Designing a minibinder for a bacterial cupin domain-containing protein

Target sequence: MQYLNQAKSMIRKRPVPGLEGTMIHGESMTVASWTFVAGTALPEHSHPHEQIALVVEGELELTIGGDLHVLRSGDAAVIPGGTPHSARAVTICRVMDTFHPVREDFR

Starting binder sequence: SPEDERLLFGNNTPPRERRAIVRRLGPAEARRALRRSRNQVRNFKGMGMKLAPHWLELRRDLAARVEALEAAQ

Co-folded model of the target and the binder:
């Protein structure tokens, strides 16, 4: 059993300018804690992992399989594995992504 | 221009408009956009994020634009 905090053990990723995240890996799941600068666009992409995106703060446009959804604080979406998706932060956003299985590529 | 770069990397820019932007970029703009596109492709590959094909096409088109501009000096 392992307990982690932000200061010491978390891996950081920056997929595009304006999007920074810290990664926490368990044995079967990865959690990514993202901050989007307002206006930041995340290009359309896919990955085999199932993803749940939960918006903690702000307004995020999330396009899943070509369908646009607007998510605000407390809203979440399930992105099935292999499904193309993209995002745009309307405001500054804080978003929690959960992945299964573990995102080894985020290590 | 800043507006051109925003549209070039925007999620909703139609392919024909994206190509038209590439064709009108000057040398400094084209090199900057190419560097950004290459960084994007590298980062997504390193993170196991399979970019939609049009982003790879953009990298190719920007590289060709830079090459054409350099050949014209």
């Amino acid at each position: 059993m392992q307990y982690l905090n932000q200061a010491k053990s978390m891996i950081r990723k920056r997929p595009v300018p304006g999007l920074e995240g810290t990664m926490i890996h368990g044995e079967s799941m990865t959690v990514a804690s993202w901050t989007f600068v307002a206006g930041t666009a995340l290009p359309e992409h896919s990955h085999p992992h199932e993803q749940i995106a939960l918006v903690v703060e702000g307004e995020l446009e999330l396009t899943i399989g070509g369908d646009l959804h607007v998510l605000r604080s407390g809203d979440a979406a399930v992105i099935p594995g292999g499904t193309p998706h993209s995002a745009r932060a309307v405001t500054i956003c804080r978003v929690m992504d959960t992945f299964h299985p573990v995102r080894e590529d985020f290590r | 221009s800043p507006e051109d770069e925003r549209l070039l990397f925007g999620n909703n820019t139609p392919p024909r408009e994206r190509r038209a932007i590439v064709r009108r970029l000057g040398p400094a703009e084209a090199r900057r956009a190419l560097r950004r596109s290459r960084n994007q492709v590298r980062n997504f590959k390193g993170m196991g994020m399979k970019l939609a094909p049009h982003w790879l096409e953009l990298r190719r088109d920007l590289a060709a634009r830079v090459e054409a501009l350099e050949a014209a000096q």

All structures and outcomes here are computed predictions, and none has been tested experimentally.

Problem: The starting binder is the first reference, the best design so far. What do the substitutions F44Y+K50E+L51P+W55R do to it?

Solution: They are predicted to impair binding severely, leaving no reliable pose. In the reference, binder Phe44 rests against target Pro15, Val16, Leu42, Pro43 and His45, and binder Trp55 against Pro43. A hydroxyl and a charge may suit this largely nonpolar surface poorly.

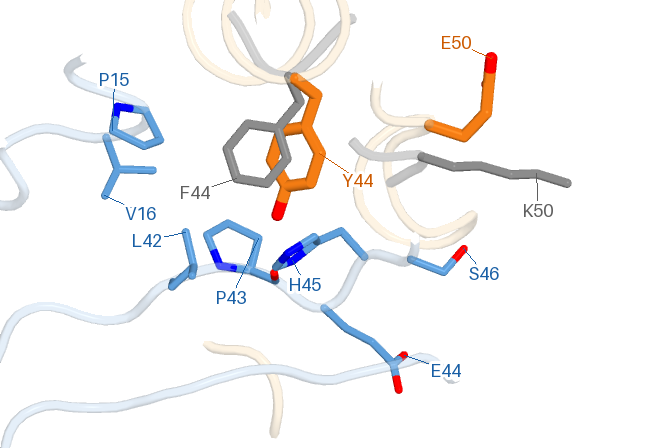
F44Y and K50E overlaid on the reference pose near target Leu42 to Ser46, with old side chains gray, new ones orange and target residues blue. Each close-up shows one of several predicted models, with close polar atoms joined by dashes; the text counts only contacts that most of the models share.

Problem: How does the variant N43R+M47I+K50E compare?

Solution: Predicted binding is sharply reduced, and the binder cannot be placed with confidence. Its Asn43 normally hydrogen-bonds to the target's Pro15 backbone, while Met47 lies against target Lys13, Pro15 and Phe106. Long arginine and branched isoleucine may fit these sites badly.

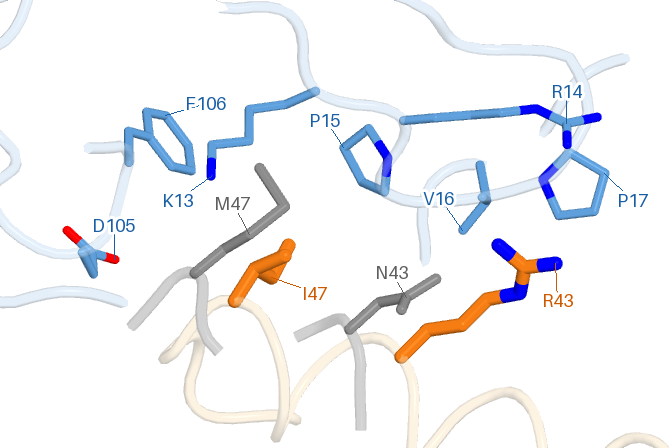
M47I and N43R near target Lys13, Pro15 and Phe106.

Problem: What follows from F44E+L51M+A52Y?

Solution: The variant is computed to be highly unfavorable, with no dependable pose. Glutamate puts a charge where binder Phe44 covered nonpolar groups, a plausible penalty. Tyrosine also adds bulk at binder Ala52, which lies against target Glu44 and shares a backbone hydrogen bond with it.

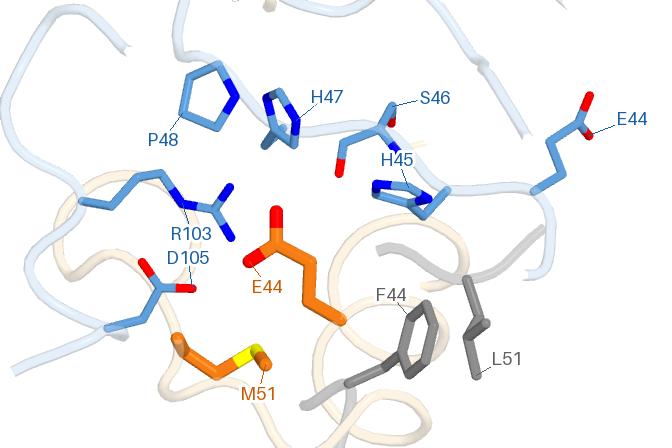
F44E and L51M with target Glu44, His45 and Ser46.

Problem: What happens with N43Q+F44L+M47V+K50R?

Solution: These substitutions are expected to reduce affinity greatly, and the pose becomes uncertain. Each keeps its chemical class, but binder positions 43, 44 and 47 all change shape around target Pro15. Shape may therefore matter here as well as polarity.

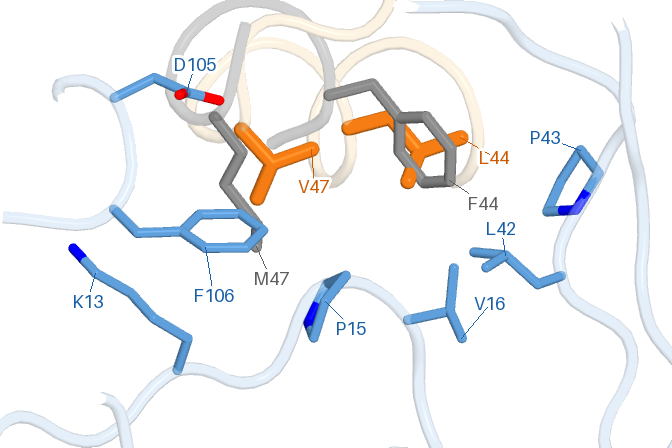
F44L and M47V near target Pro15, Leu42 and Phe106.

Problem: What is the effect of D4N+M49D?

Solution: The pair is predicted to improve binding and becomes the reference. Binder Met49 lay against target His45; Asp49 keeps that contact and adds a salt bridge to target Arg103. Binder Asn11 and Asn43 gain hydrogen bonds to the backbones of target Glu44 and Arg14, respectively, and Asn43 now nestles against Pro15. Binder position 4 makes no lasting contact, so the charge pairing is the likelier cause, though it is not tested alone.

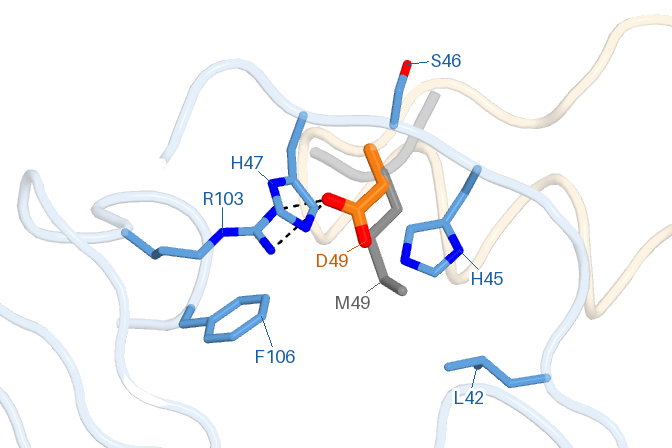
M49D with target His45, His47 and Arg103.

Problem: Where does N11V+F44R+D49F+K50Y lead?

Solution: Predicted binding is much reduced, and no convincing complex forms. Binder Asn11 hydrogen-bonded to the backbone of target Leu42, Glu44 and Ala87, which a valine side chain cannot do. Phenylalanine cannot maintain Asp49's salt bridge, and arginine brings charge to the nonpolar site of binder Phe44.

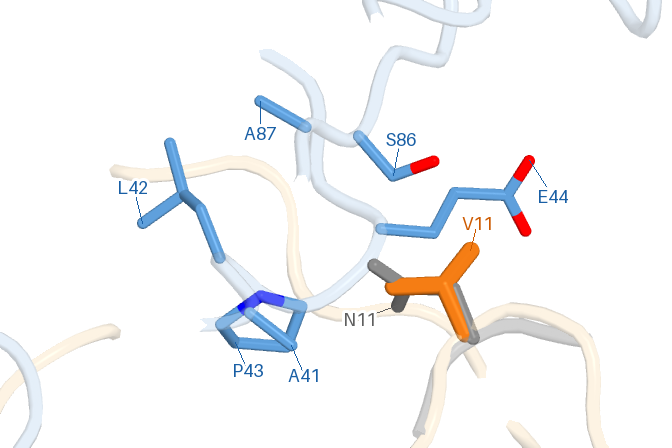
N11V overlaid on the reference pose near target Leu42, Glu44 and Ala87.

Problem: How does the binder respond to N12D+K45E+G46R?

Solution: This set is expected to enhance affinity and is carried forward. Binder positions 12 and 45 have no stable target contact before or after, and Arg46, like the glycine, only grazes target Asp105. Binder Asp49 gains contact with target His47, while Asn11 loses its bond to target Glu44. These shifts do not clearly explain the gain.

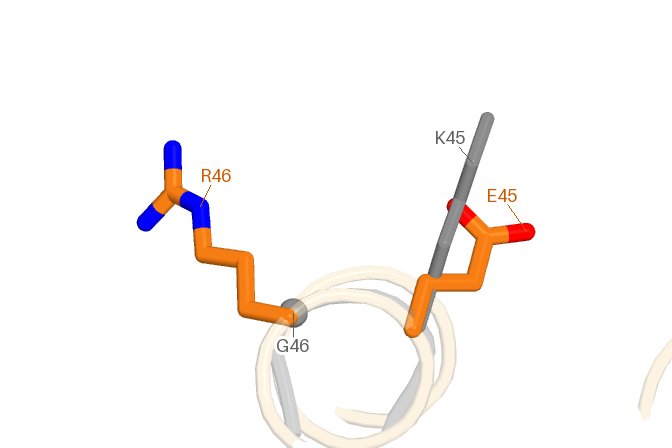
G46R and K45E, with no target residue near enough to draw.

Problem: What does F44Y+D49L+W55K do?

Solution: It is predicted to impair binding heavily, with no trustworthy pose. Leucine removes the charge that paired binder Asp49 with target Arg103, and lysine replaces the Trp55 ring that covered target Pro43. Either loss, or the hydroxyl added to binder Phe44, could be responsible.

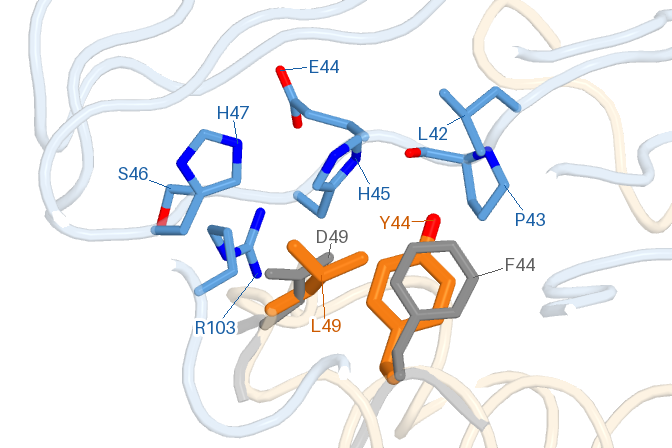
F44Y and D49L overlaid on the reference pose near target Pro43, His45 and Arg103.

Problem: How does A28R+N39D+Q40M+H54V fare?

Solution: It is computed to be favorable and becomes the reference. Binder Met40 touches target Val16 and Pro43 as Gln40 did, and its nonpolar side chain may suit them better. Binder positions 28 and 39 make no lasting contact, and Val54 gives up the histidine's faint touch on target Glu44. Binder Asn11 exchanges its bond to target Ala87 for one to Glu44 and settles against Pro43 and Ser86, while binder Asp49 leaves target His47. No single substitution can be credited.

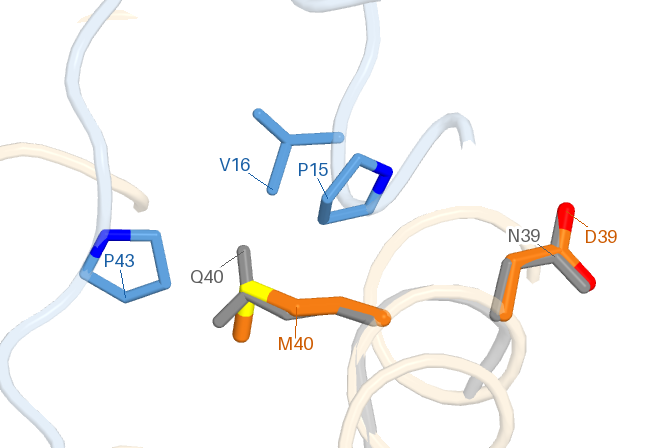
Q40M and N39D with target Pro15, Val16 and Pro43.

Problem: What comes of N11G+R36L+K50L?

Solution: Predicted binding is greatly reduced, although a pose survives. Binder Gly11 loses the asparagine's hydrogen bonds and packing, and Leu36 merely brushes target Pro17, where Arg36 rested. Binder Leu50 keeps the backbone bond to target Ser46, which suggests that the damage lies at the other two positions.

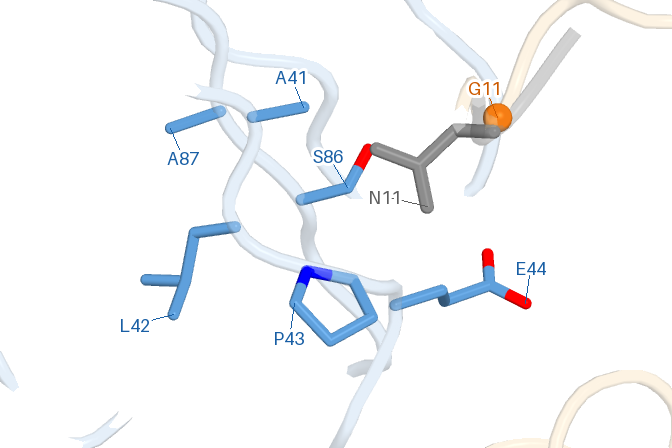
N11G near target Leu42, Glu44 and Ser86.

Problem: What results from F9H+N43Q+R46K+K50P?

Solution: The variant is expected to reduce affinity markedly, and its placement is unreliable. Proline lacks a backbone amide hydrogen, so it could disrupt the bond between binder position 50 and target Ser46. Glutamine may overreach the target Arg14 and Pro15 backbone that binder Asn43 bonded. Binder Phe9 and Arg46 had only glancing contacts.

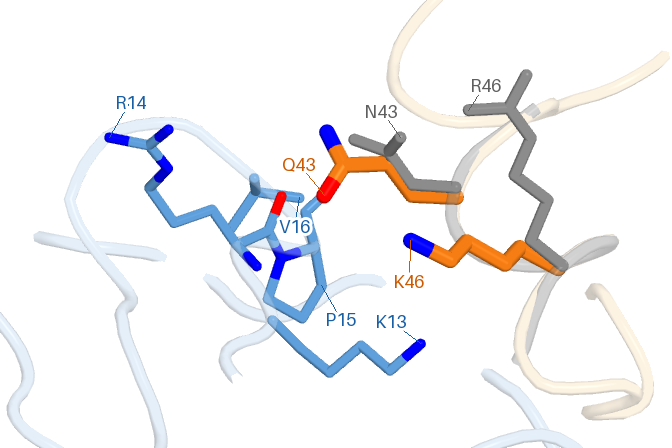
N43Q and R46K overlaid on the reference pose near target Arg14 and Pro15.

Problem: What difference does I21V+A68E make?

Solution: Predicted binding is essentially unchanged, so the reference stays. Both binder positions lie in helices and have no persistent target contact with either side chain.

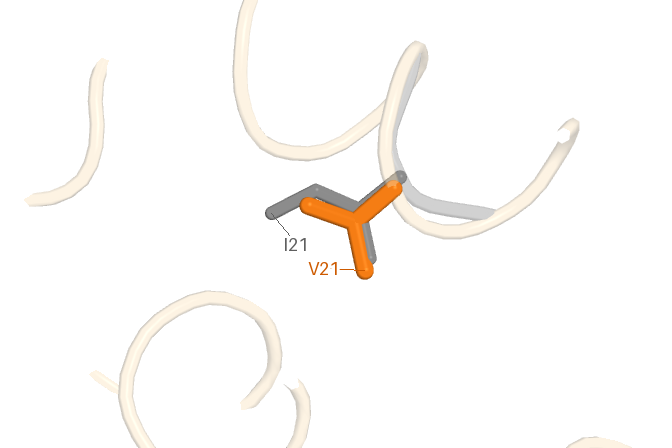
I21V, with no target residue within drawing range.

Problem: How does M40L+F44P turn out?

Solution: It is computed to be strongly unfavorable, leaving the pose unresolved. Leucine preserves the nonpolar character of binder Met40 beside target Val16 and Pro43. Proline seems the likelier culprit, since it removes the Phe44 ring and can distort the binder's third helix.

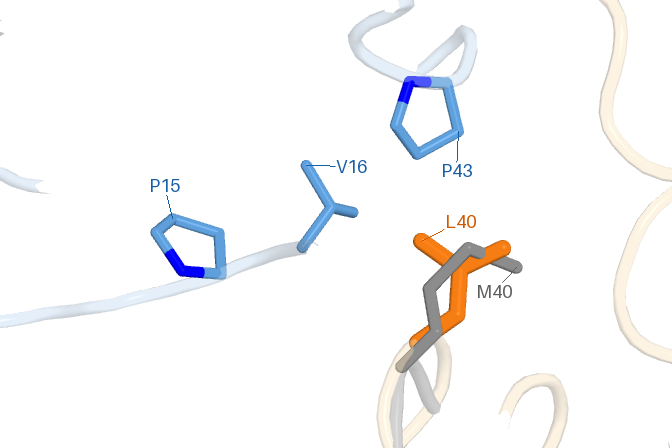
M40L overlaid on the reference pose near target Val16 and Pro43.

Problem: What is the outcome of F44H+M47L+D49E+L51F?

Solution: Binding is predicted to be far weaker, with no credible pose. Histidine is smaller and more polar than binder Phe44, leucine branches where Met47 met target Phe106, and glutamate lengthens the partner of target Arg103. Phenylalanine enlarges binder Leu51, now resting on target Pro43. Any of these might upset a close fit.

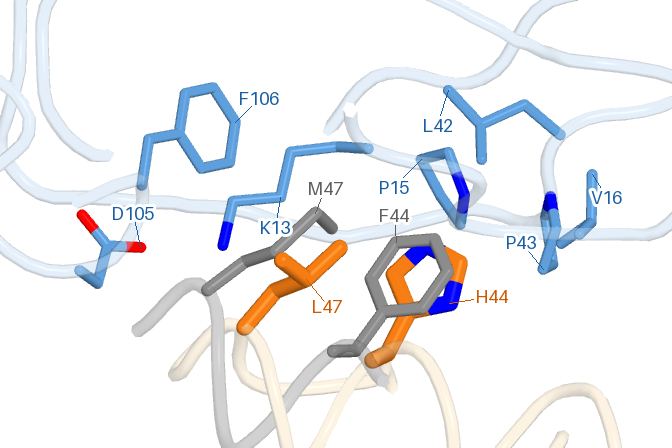
M47L and F44H near target Pro15, Pro43 and Phe106.

Problem: What does P2A+I21V bring?

Solution: Expected affinity stays about the same, and the pair is not kept. Neither binder position engages the target steadily. Binder Asn11 loses its contact with target Ser86, apparently at little cost.

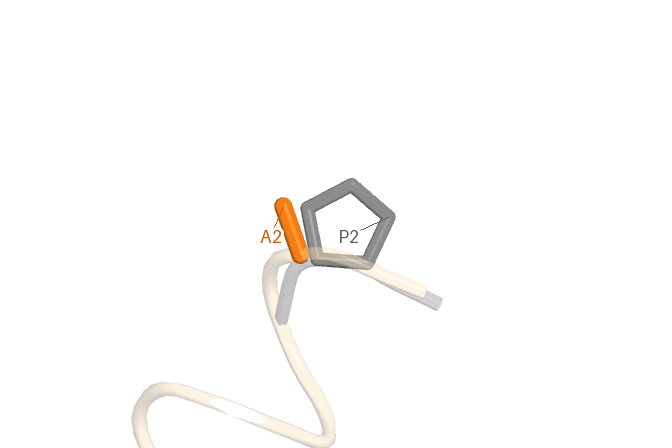
P2A, with no target residue close enough to show.

Problem: How does F9D+N43D+F44R+K50M perform?

Solution: It is predicted to impair binding drastically, and no clear pose emerges. Unlike binder Asn43, aspartate has no side-chain hydrogen to donate to the target backbone at Arg14 and Pro15. Arginine again replaces the nonpolar ring of binder Phe44 with a charge, probably compounding the loss.

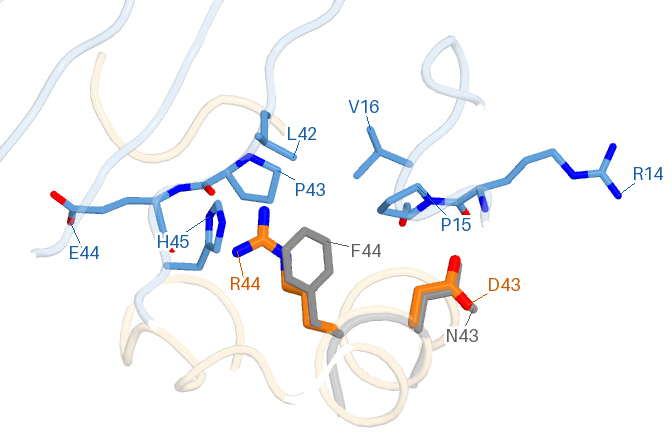
F44R and N43D overlaid on the reference pose near target Arg14, Pro15 and Leu42.

Problem: What happens with N11S+F44A?

Solution: Predicted binding falls steeply, and the binder has no well-defined position. Serine may be too short to reproduce Asn11's bonds to the backbone of target Leu42 and Glu44. Alanine would leave most of the space that binder Phe44 filled empty.

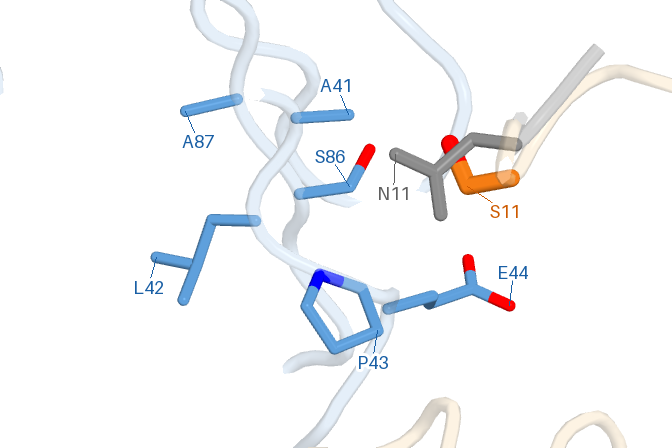
N11S overlaid on the reference pose near target Leu42, Pro43 and Glu44.

Problem: What is the effect of F44Y+D49L+K50E+W55K?

Solution: The combination is computed to be very unfavorable, without a reliable pose. It adds K50E to an earlier trio, again removing the salt bridge to target Arg103 and altering both binder rings that meet target Pro43. The added substitution does not rescue it.

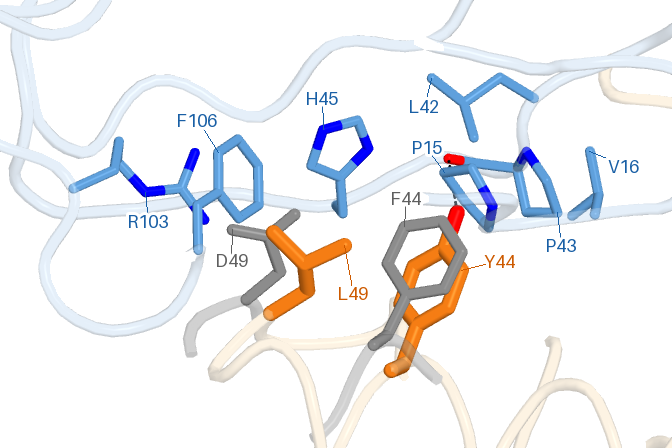
F44Y and D49L with target Pro43, His45 and Arg103.

The best design combines D4N+M49D, N12D+K45E+G46R and A28R+N39D+Q40M+H54V. It has a confidently modelled interface and is predicted to bind far better than the starting binder.

Final binder sequence: SPENERLLFGNDTPPRERRAIVRRLGPREARRALRRSRDMVRNFERMGDKLAPVWLELRRDLAARVEALEAAQ

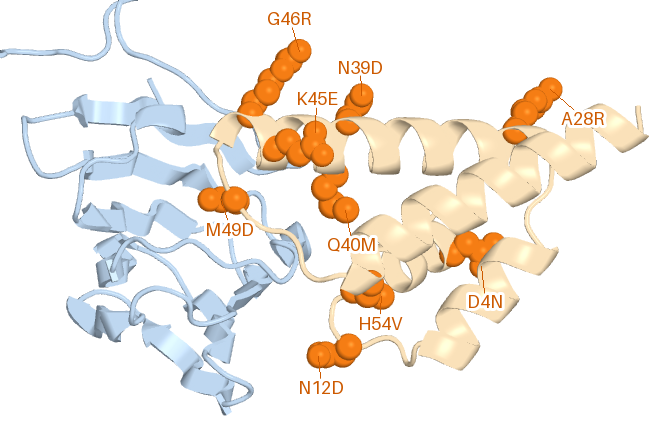
The final complex, with the target pale blue, the binder pale orange and side chains that differ from the start as orange spheres.

The predictions favor nonpolar cover for the target surface around Pro15, Val16, Leu42, Pro43 and Phe106. The binder supplies it through aromatic Phe44 and Trp55, flexible Met40 and Met47, and Leu51, with Arg36 resting on target Pro17. Around this, they favor short amides at binder Asn11 and Asn43 to bond with the target backbone, and Asp49 to pair with target Arg103. Binder Lys50 and Ala52 contribute backbone bonds to target Ser46 and Glu44.

The predictions disfavor replacing binder Phe44, even with another ring, changing either asparagine, branching at position 47, losing Asp49, adding charge at position 55, and putting proline in the contact helix or the loop after it. These substitutions all come in combinations, so their individual costs remain inferences.